A phenylalanine on a helix of the target, a DUF2493 domain-containing protein from Brachyspira, marks the site studied here. It lies among leucines, beside a loop bearing lysines. The binder is a nanobody. All structures and binding effects are computed, and none is measured in an assay.

Target sequence: MKIMKYLIAGSRDFNNYNLLLQVLSQYKKPDIIIEGGARGADLLGKRFAKDNNIECQEYKANWEKFGKSAGYRRNAEMVNQLNYNDIAFIFWDGKSKGTKHTIDLCNKKNIKTIITYF

Starting nanobody: EVQLVESGGGLVQPGGSLRLSCAASGFHIYIYALAWYRQAPGKGRELVAGIGGSGSTKYADSVKGRFTISRDNAKNTLYLQMNSLRPEDTAVYYCAAELGGSGFRESEMEYWGQGTLVTVSS

The two are predicted to dock like this:
Amino acid sequence: MKIMKYLIAGSRDFNNYNLLLQVLSQYKKPDIIIEGGARGADLLGKRFAKDNNIECQEYKANWEKFGKSAGYRRNAEMVNQLNYNDIAFIFWDGKSKGTKHTIDLCNKKNIKTIITYF
Amino acid sequence: EVQLVESGGGLVQPGGSLRLSCAASGFHIYIYALAWYRQAPGKGRELVAGIGGSGSTKYADSVKGRFTISRDNAKNTLYLQMNSLRPEDTAVYYCAAELGGSGFRESEMEYWGQGTLVTVSS
């Protein structure tokens, strides 16, 4: 039995839940949602997990301990949980640097990555 | 192509039971709010029961305690168990689906089945 995980990540100003649902509706139900605890795409990923009774693993950045590098460390922790069976769903304004970092990490690890621009 | 196909309707005596099924194809039902509606002759279509992606349910007052809605995401199928049937339950029963919704409003349903006839008569 293989556990399938979806990473939900993206820009903090992404607020279009219907678009998220339309994208995810094309894919099978995951066993786990992974999201980073920020506003925007992360919050909608958490909502998606709740609305569909899916386990949600939240990885919050520790800004107090790591300062400005906390977001990048959190992104690495999340992507480290992904393997070749998993999918990263990225909702990106084309500008956010944190979102680009997550995309770059997924690409480096050869994780199937679906980017939806908004 | 998206399809919803109901089955399990028929003629049953008052007090009897029926189980309706709605098989979905062309989409994964887990992400949809699903509902059963019914329409008696000469009347409007009304919600019977709804079930959301989280498993939350809603029932019309007239069927509470007698009908149970359920879903099997692995089989891509919606069910309605109907017990203690009454003549007023006679209607065509329809399954319906809406992406991400939970209000079970008829006007927001995106997909509908063809219907299955349930007749409750002596």

Numbering is sequential along each chain and follows no antibody scheme. Each candidate is compared with the parent sequence, the best design at that point.

The first candidate carries L99W in CDR3, where the binder's Leu99 rests against target Leu21 and Gln22. Here the replacement sharply lowers predicted binding. No reliable complex emerges, possibly because the indole is too bulky to sit against this helix.

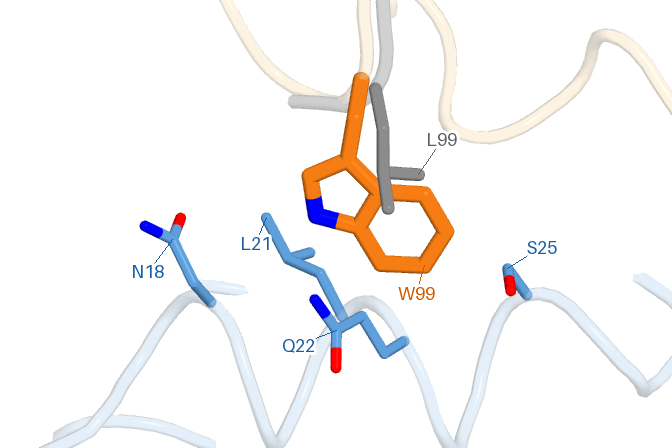
L99W is overlaid on the parent's pose near target Leu21 and Gln22, with the old side chain gray, the new one orange and target residues blue. Dashes in these pictures mark polar contacts in a single prediction; a bond that most other predictions lack is treated as absent in the text.

H28T+E108D alters CDR1 His28, which contacts target Tyr27 and Lys28, and CDR3 Glu108, which has no stable target contact. In short, binding is likely much worse. The binder cannot be placed with confidence. Loss of the histidine's packing is a plausible cause, but the two replacements are not separated.

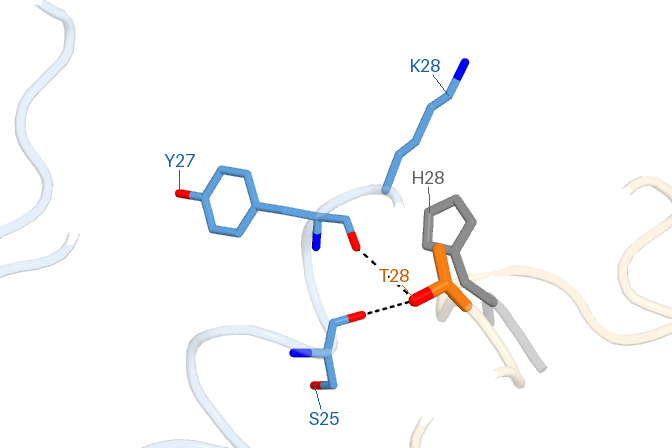
H28T is shown with target Ser25, Tyr27 and Lys28.

The binder is next changed by S54D+L99W. Its CDR2 Ser54 forms a backbone-to-backbone hydrogen bond with target Asp51, while Leu99 meets target Leu21 and Gln22. What follows is a large predicted impairment, with no dependable pose. L99W does as much alone, so this says little about the aspartate.

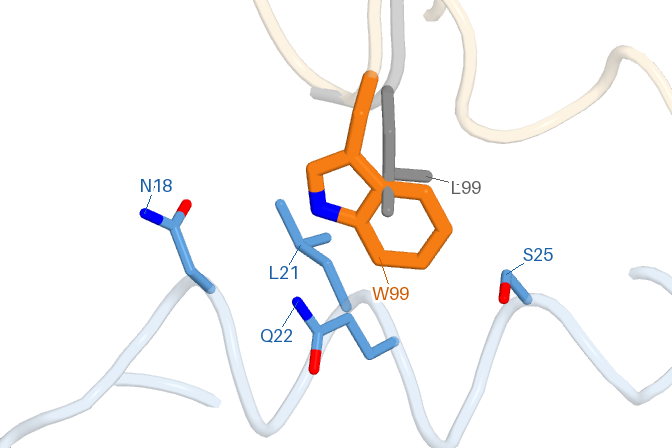
L99W from this candidate is overlaid on the parent's pose beside target Leu21 and Gln22.

E110Q removes a negative charge from a CDR3 position with no persistent target contact. In the model, it appears to leave the binder better at binding, and it enters the parent sequence. Gln110 forms no steady contact either, so contacts do not explain the gain.

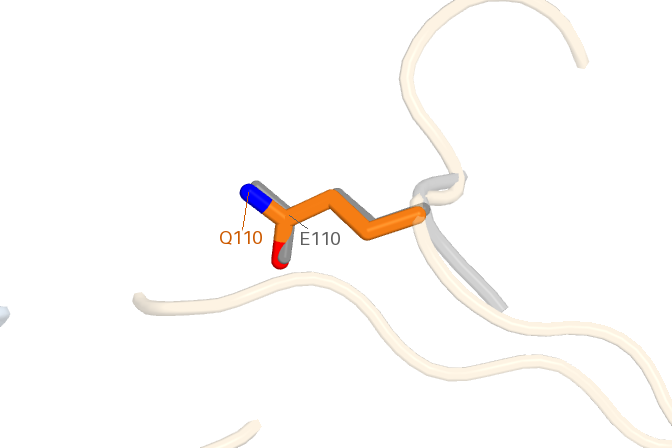
E110Q is shown with no target residue near enough to draw.

I31V shortens CDR1 Ile31, which nestles against target Leu21, Leu24, Ser25 and Phe48, the phenylalanine that marks the site. The candidate is likely a poorer binder than the parent sequence. Val31 keeps Ser25 and Phe48 but loses the leucines. Binder His28 gains a backbone bond to target Ser25 and contact with Gln26, and binder Tyr30 bonds to the backbone of target Tyr27. These additions apparently fail to offset the lost hydrophobic packing.

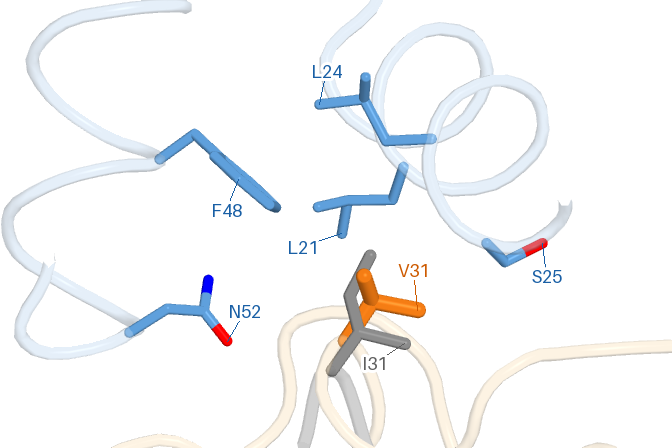
I31V is shown with target Leu21, Leu24, Ser25 and Phe48.

Y30W enlarges CDR1 Tyr30, which lies against target Lys28, Lys29, Phe48 and Asn52. Introducing it brings a steep decline in computed binding. No trustworthy pose results, suggesting that the larger ring fits poorly between the target's loop and helix.

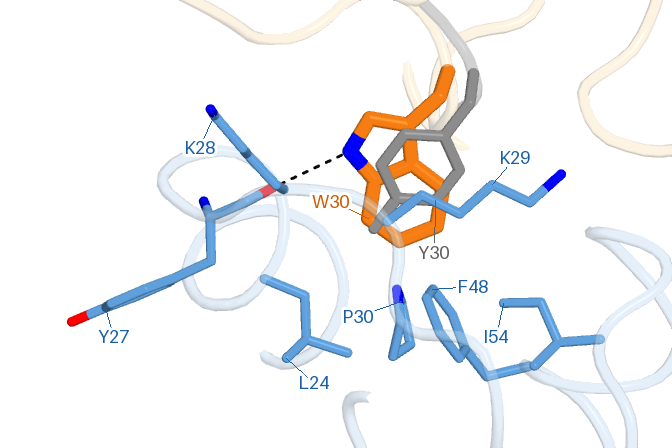
Y30W is shown with target Tyr27, Lys28, Lys29, Pro30 and Phe48.

S54W puts a large aromatic group where the binder's serine bonds to the backbone of target Asp51. Here the replacement greatly lowers modelled binding. The binder's placement becomes uncertain, perhaps because the indole hinders the close approach of the two backbones.

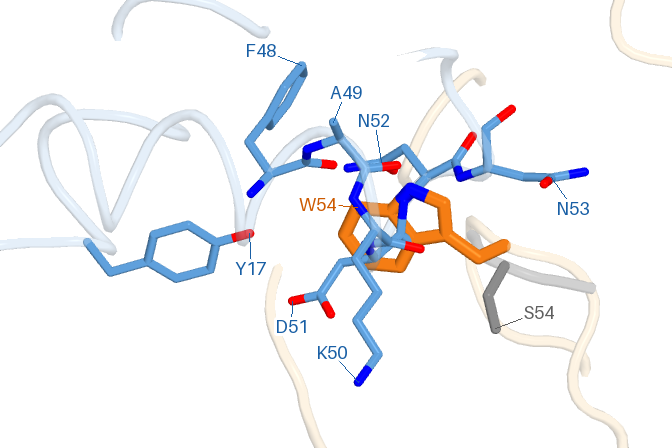
S54W is overlaid on the parent's pose near target Phe48, Asp51, Asn52 and Asn53.

S54G removes the side chain from the same binder serine opposite target Asp51. The likely result is much worse binding. The backbone bond survives, and binder His28 gains contact with target Gln26, so the contacts do not account for the loss. Glycine may make CDR2 too flexible.

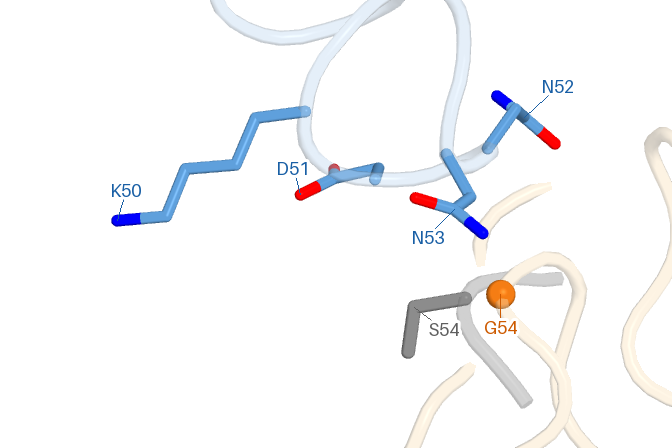
S54G is shown with target Lys50, Asp51, Asn52 and Asn53.

Y30F removes the hydroxyl from the binder ring that touches target Lys28, Lys29, Phe48 and Asn52. Severe impairment of predicted binding follows, and no reliable complex is obtained. The hydroxyl may supply a useful polar interaction, as the bond to the target's Tyr27 backbone in the I31V candidate suggests, although the parent sequence does not show that bond.

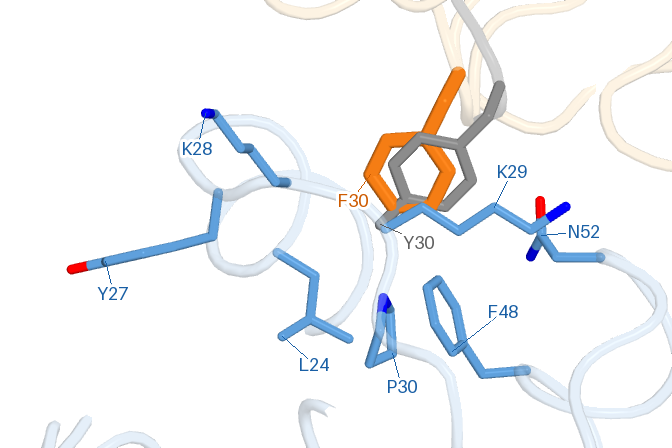
Y30F is shown with target Tyr27, Lys28, Lys29, Phe48 and Asn52.

H28N substitutes a short amide for the binder imidazole that rests on target Tyr27 and Lys28. In the model, this leaves the binder far worse at binding, with no well-defined pose. Asparagine, like threonine earlier, may lack the reach to cover this loop.

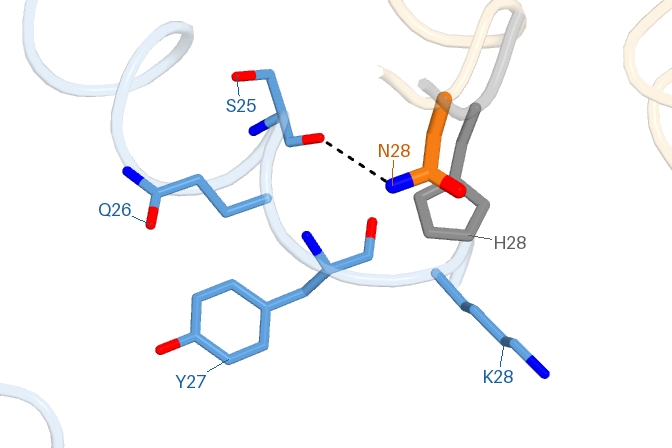
H28N is shown with target Ser25, Gln26, Tyr27 and Lys28.

G52L adds a side chain at CDR2 Gly52, which has no steady contact with the target. The candidate is likely a better binder than the parent sequence and takes its place. Leu52 gains no lasting target contact, so the benefit may be indirect, perhaps through a less flexible CDR2.

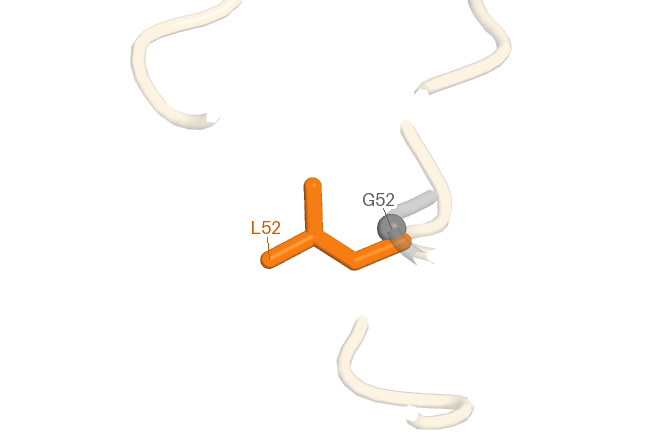
G52L is shown with no target residue within drawing range.

Y32F removes the hydroxyl of CDR1 Tyr32, another residue without a stable target contact. Introducing it improves predicted binding, and it is carried forward. Phe32 only grazes target Ser25. Nearby, the backbone of binder Gly26 now bonds to target Gln26, while binder His28 gains a backbone bond to target Ser25 and contact with Gln26. CDR1 may be settling more closely against the end of the helix.

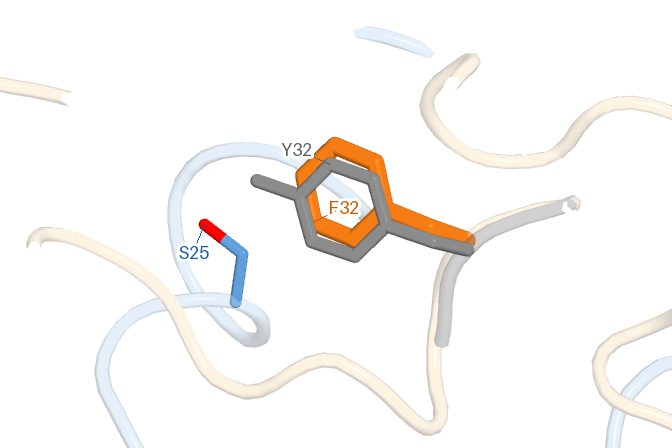
Y32F is shown with target Ser25.

I31Y+L99M changes binder Ile31, which contacts target Leu21, Leu24, Ser25 and Phe48, and binder Leu99, which contacts target Leu21 and Gln22. Here the pair strongly lowers expected binding and yields no credible pose. Tyrosine may crowd the hydrophobic patch, but neither replacement is tested alone.

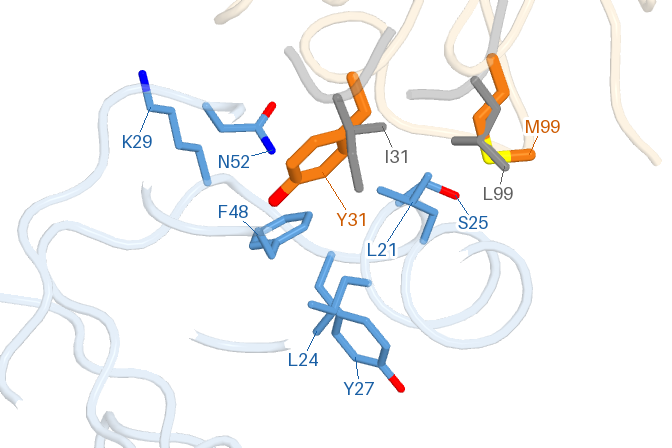
I31Y+L99M is shown with target Leu21, Leu24, Ser25 and Phe48.

L99K brings a positive charge to the binder position facing target Leu21 and Gln22. In brief, binding is likely far weaker. Lys99 still meets Leu21 but loses Gln22. A flexible, charged chain probably covers this surface less well than a branched, nonpolar one.

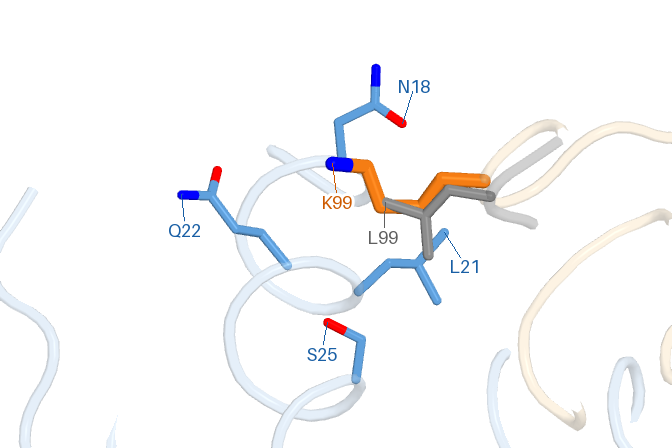
L99K is shown with target Asn18, Leu21, Gln22 and Ser25.

The binder is then changed by H28Q+E98L. Its His28 now bonds to the backbone of target Ser25 and touches Gln26, Tyr27 and Lys28, whereas CDR3 Glu98 has no steady target contact. What follows is enhanced predicted binding, and both replacements join the parent sequence. Gln28 retains the backbone bond and the packing against Tyr27 and Lys28, while trading contact with Gln26 for Ser25. Leu98 makes no stable contact. Glutamine may have the reach that asparagine and threonine lack, but the gain could come from either replacement or both.

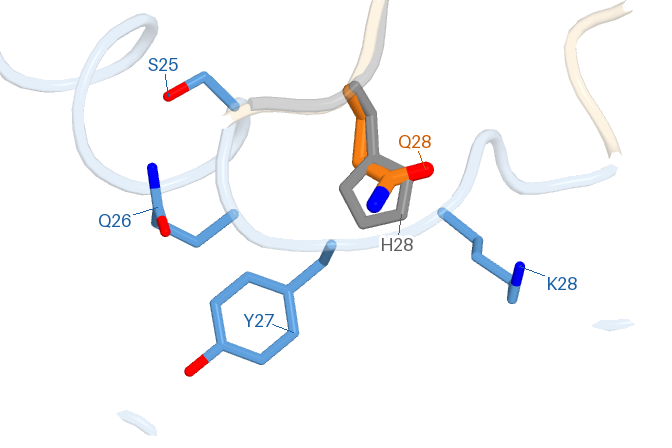
H28Q is shown with target Ser25, Gln26, Tyr27 and Lys28.

S54D, now on its own, replaces the binder serine that pairs with the backbone of target Asp51. In the model, the binder appears no better or worse at binding, and the parent sequence stands. Asp54 preserves the bond. Because the link runs through the backbone, a compact side chain is plausibly tolerated even when charged.

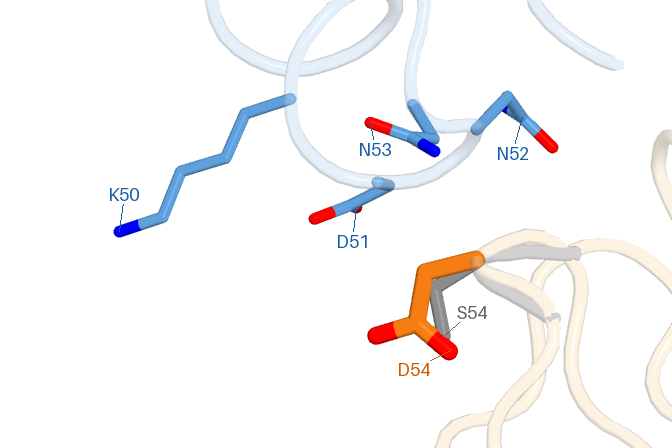
S54D is shown with target Lys50, Asp51, Asn52 and Asn53.

Y30W is tested in the updated parent sequence, where Tyr30 still touches target Lys28, Lys29, Phe48 and Asn52. The candidate is likely a poorer binder and is not kept. Trp30 retains those partners, adds target Pro30 and Ile54, and bonds to the Tyr27 backbone. Meanwhile, binder Gln28 loses target Lys28 and picks up Gln26. The larger ring may disturb the seating of CDR1 at a cost that its extra contacts do not repay.

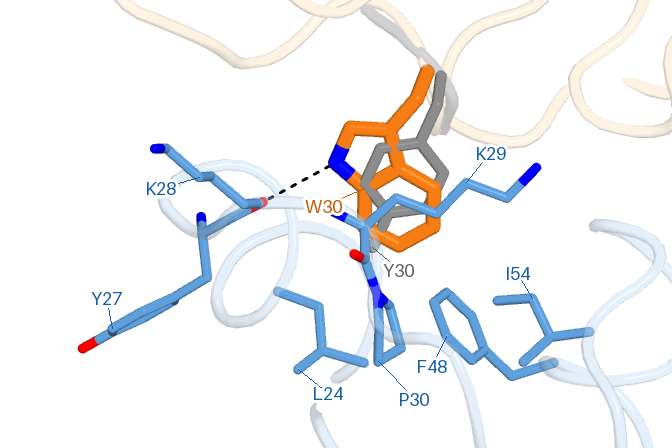
Y30W is shown with target Tyr27, Lys28, Lys29, Pro30, Phe48 and Ile54.

L99S places a small polar residue where the binder's leucine covers target Leu21 and Gln22. Introducing it produces a large decline in predicted binding. Ser99 merely brushes Leu21, which points to lost hydrophobic packing.

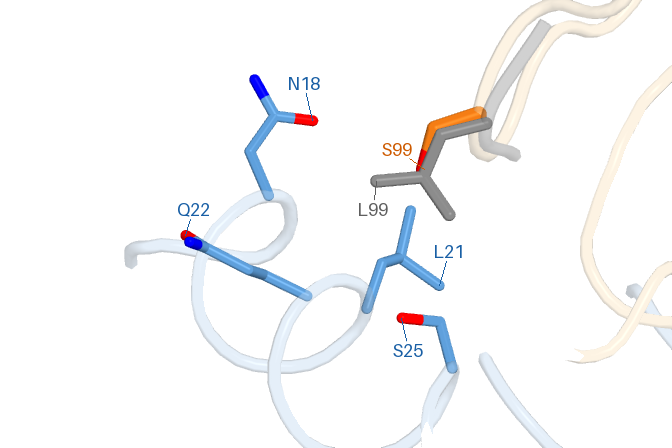
L99S is shown with target Asn18, Leu21, Gln22 and Ser25.

The best design overall carries H28Q+Y32F+G52L+E98L+E110Q. It is predicted to bind far better than the starting nanobody, and its interface is modelled with confidence.

Final nanobody: EVQLVESGGGLVQPGGSLRLSCAASGFQIYIFALAWYRQAPGKGRELVAGILGSGSTKYADSVKGRFTISRDNAKNTLYLQMNSLRPEDTAVYYCAALLGGSGFRESEMQYWGQGTLVTVSS

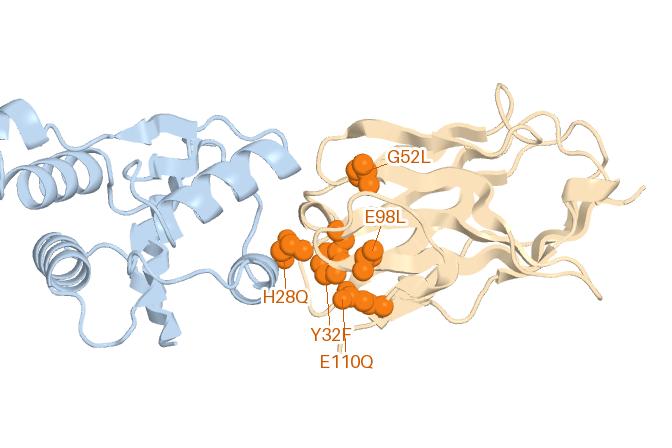
The final complex is shown with the target pale blue, the binder pale orange and side chains that differ from the start as orange spheres.

The predictions favor an interface carried by CDR1, with support from CDR2 and CDR3. Binder Ile31 and Leu99 supply branched, medium-sized hydrophobic side chains for the helical surface around target Leu21 and Phe48. Binder position 30 prefers tyrosine, hydroxyl included, between target Phe48 and the lysine loop. Position 28 suits glutamine or histidine, which reach target Tyr27 and Lys28. Backbone hydrogen bonds from binder positions 26, 28 and 54 engage target Gln26, Ser25 and Asp51, respectively, with serine or aspartate acceptable at 54. Binder framework Arg71 sits near the like charge of target Lys29, a possible liability that remains untested.

Around this core, the predictions favor Phe32, Leu52 and Gln110 in the binder, and Leu98 in combination with Gln28, although positions 32, 52, 98 and 110 make little or no target contact. They disfavor short side chains at 28, phenylalanine or tryptophan at 30, shortening at 31, glycine or tryptophan at 54, and bulky, positively charged or small polar residues at 99.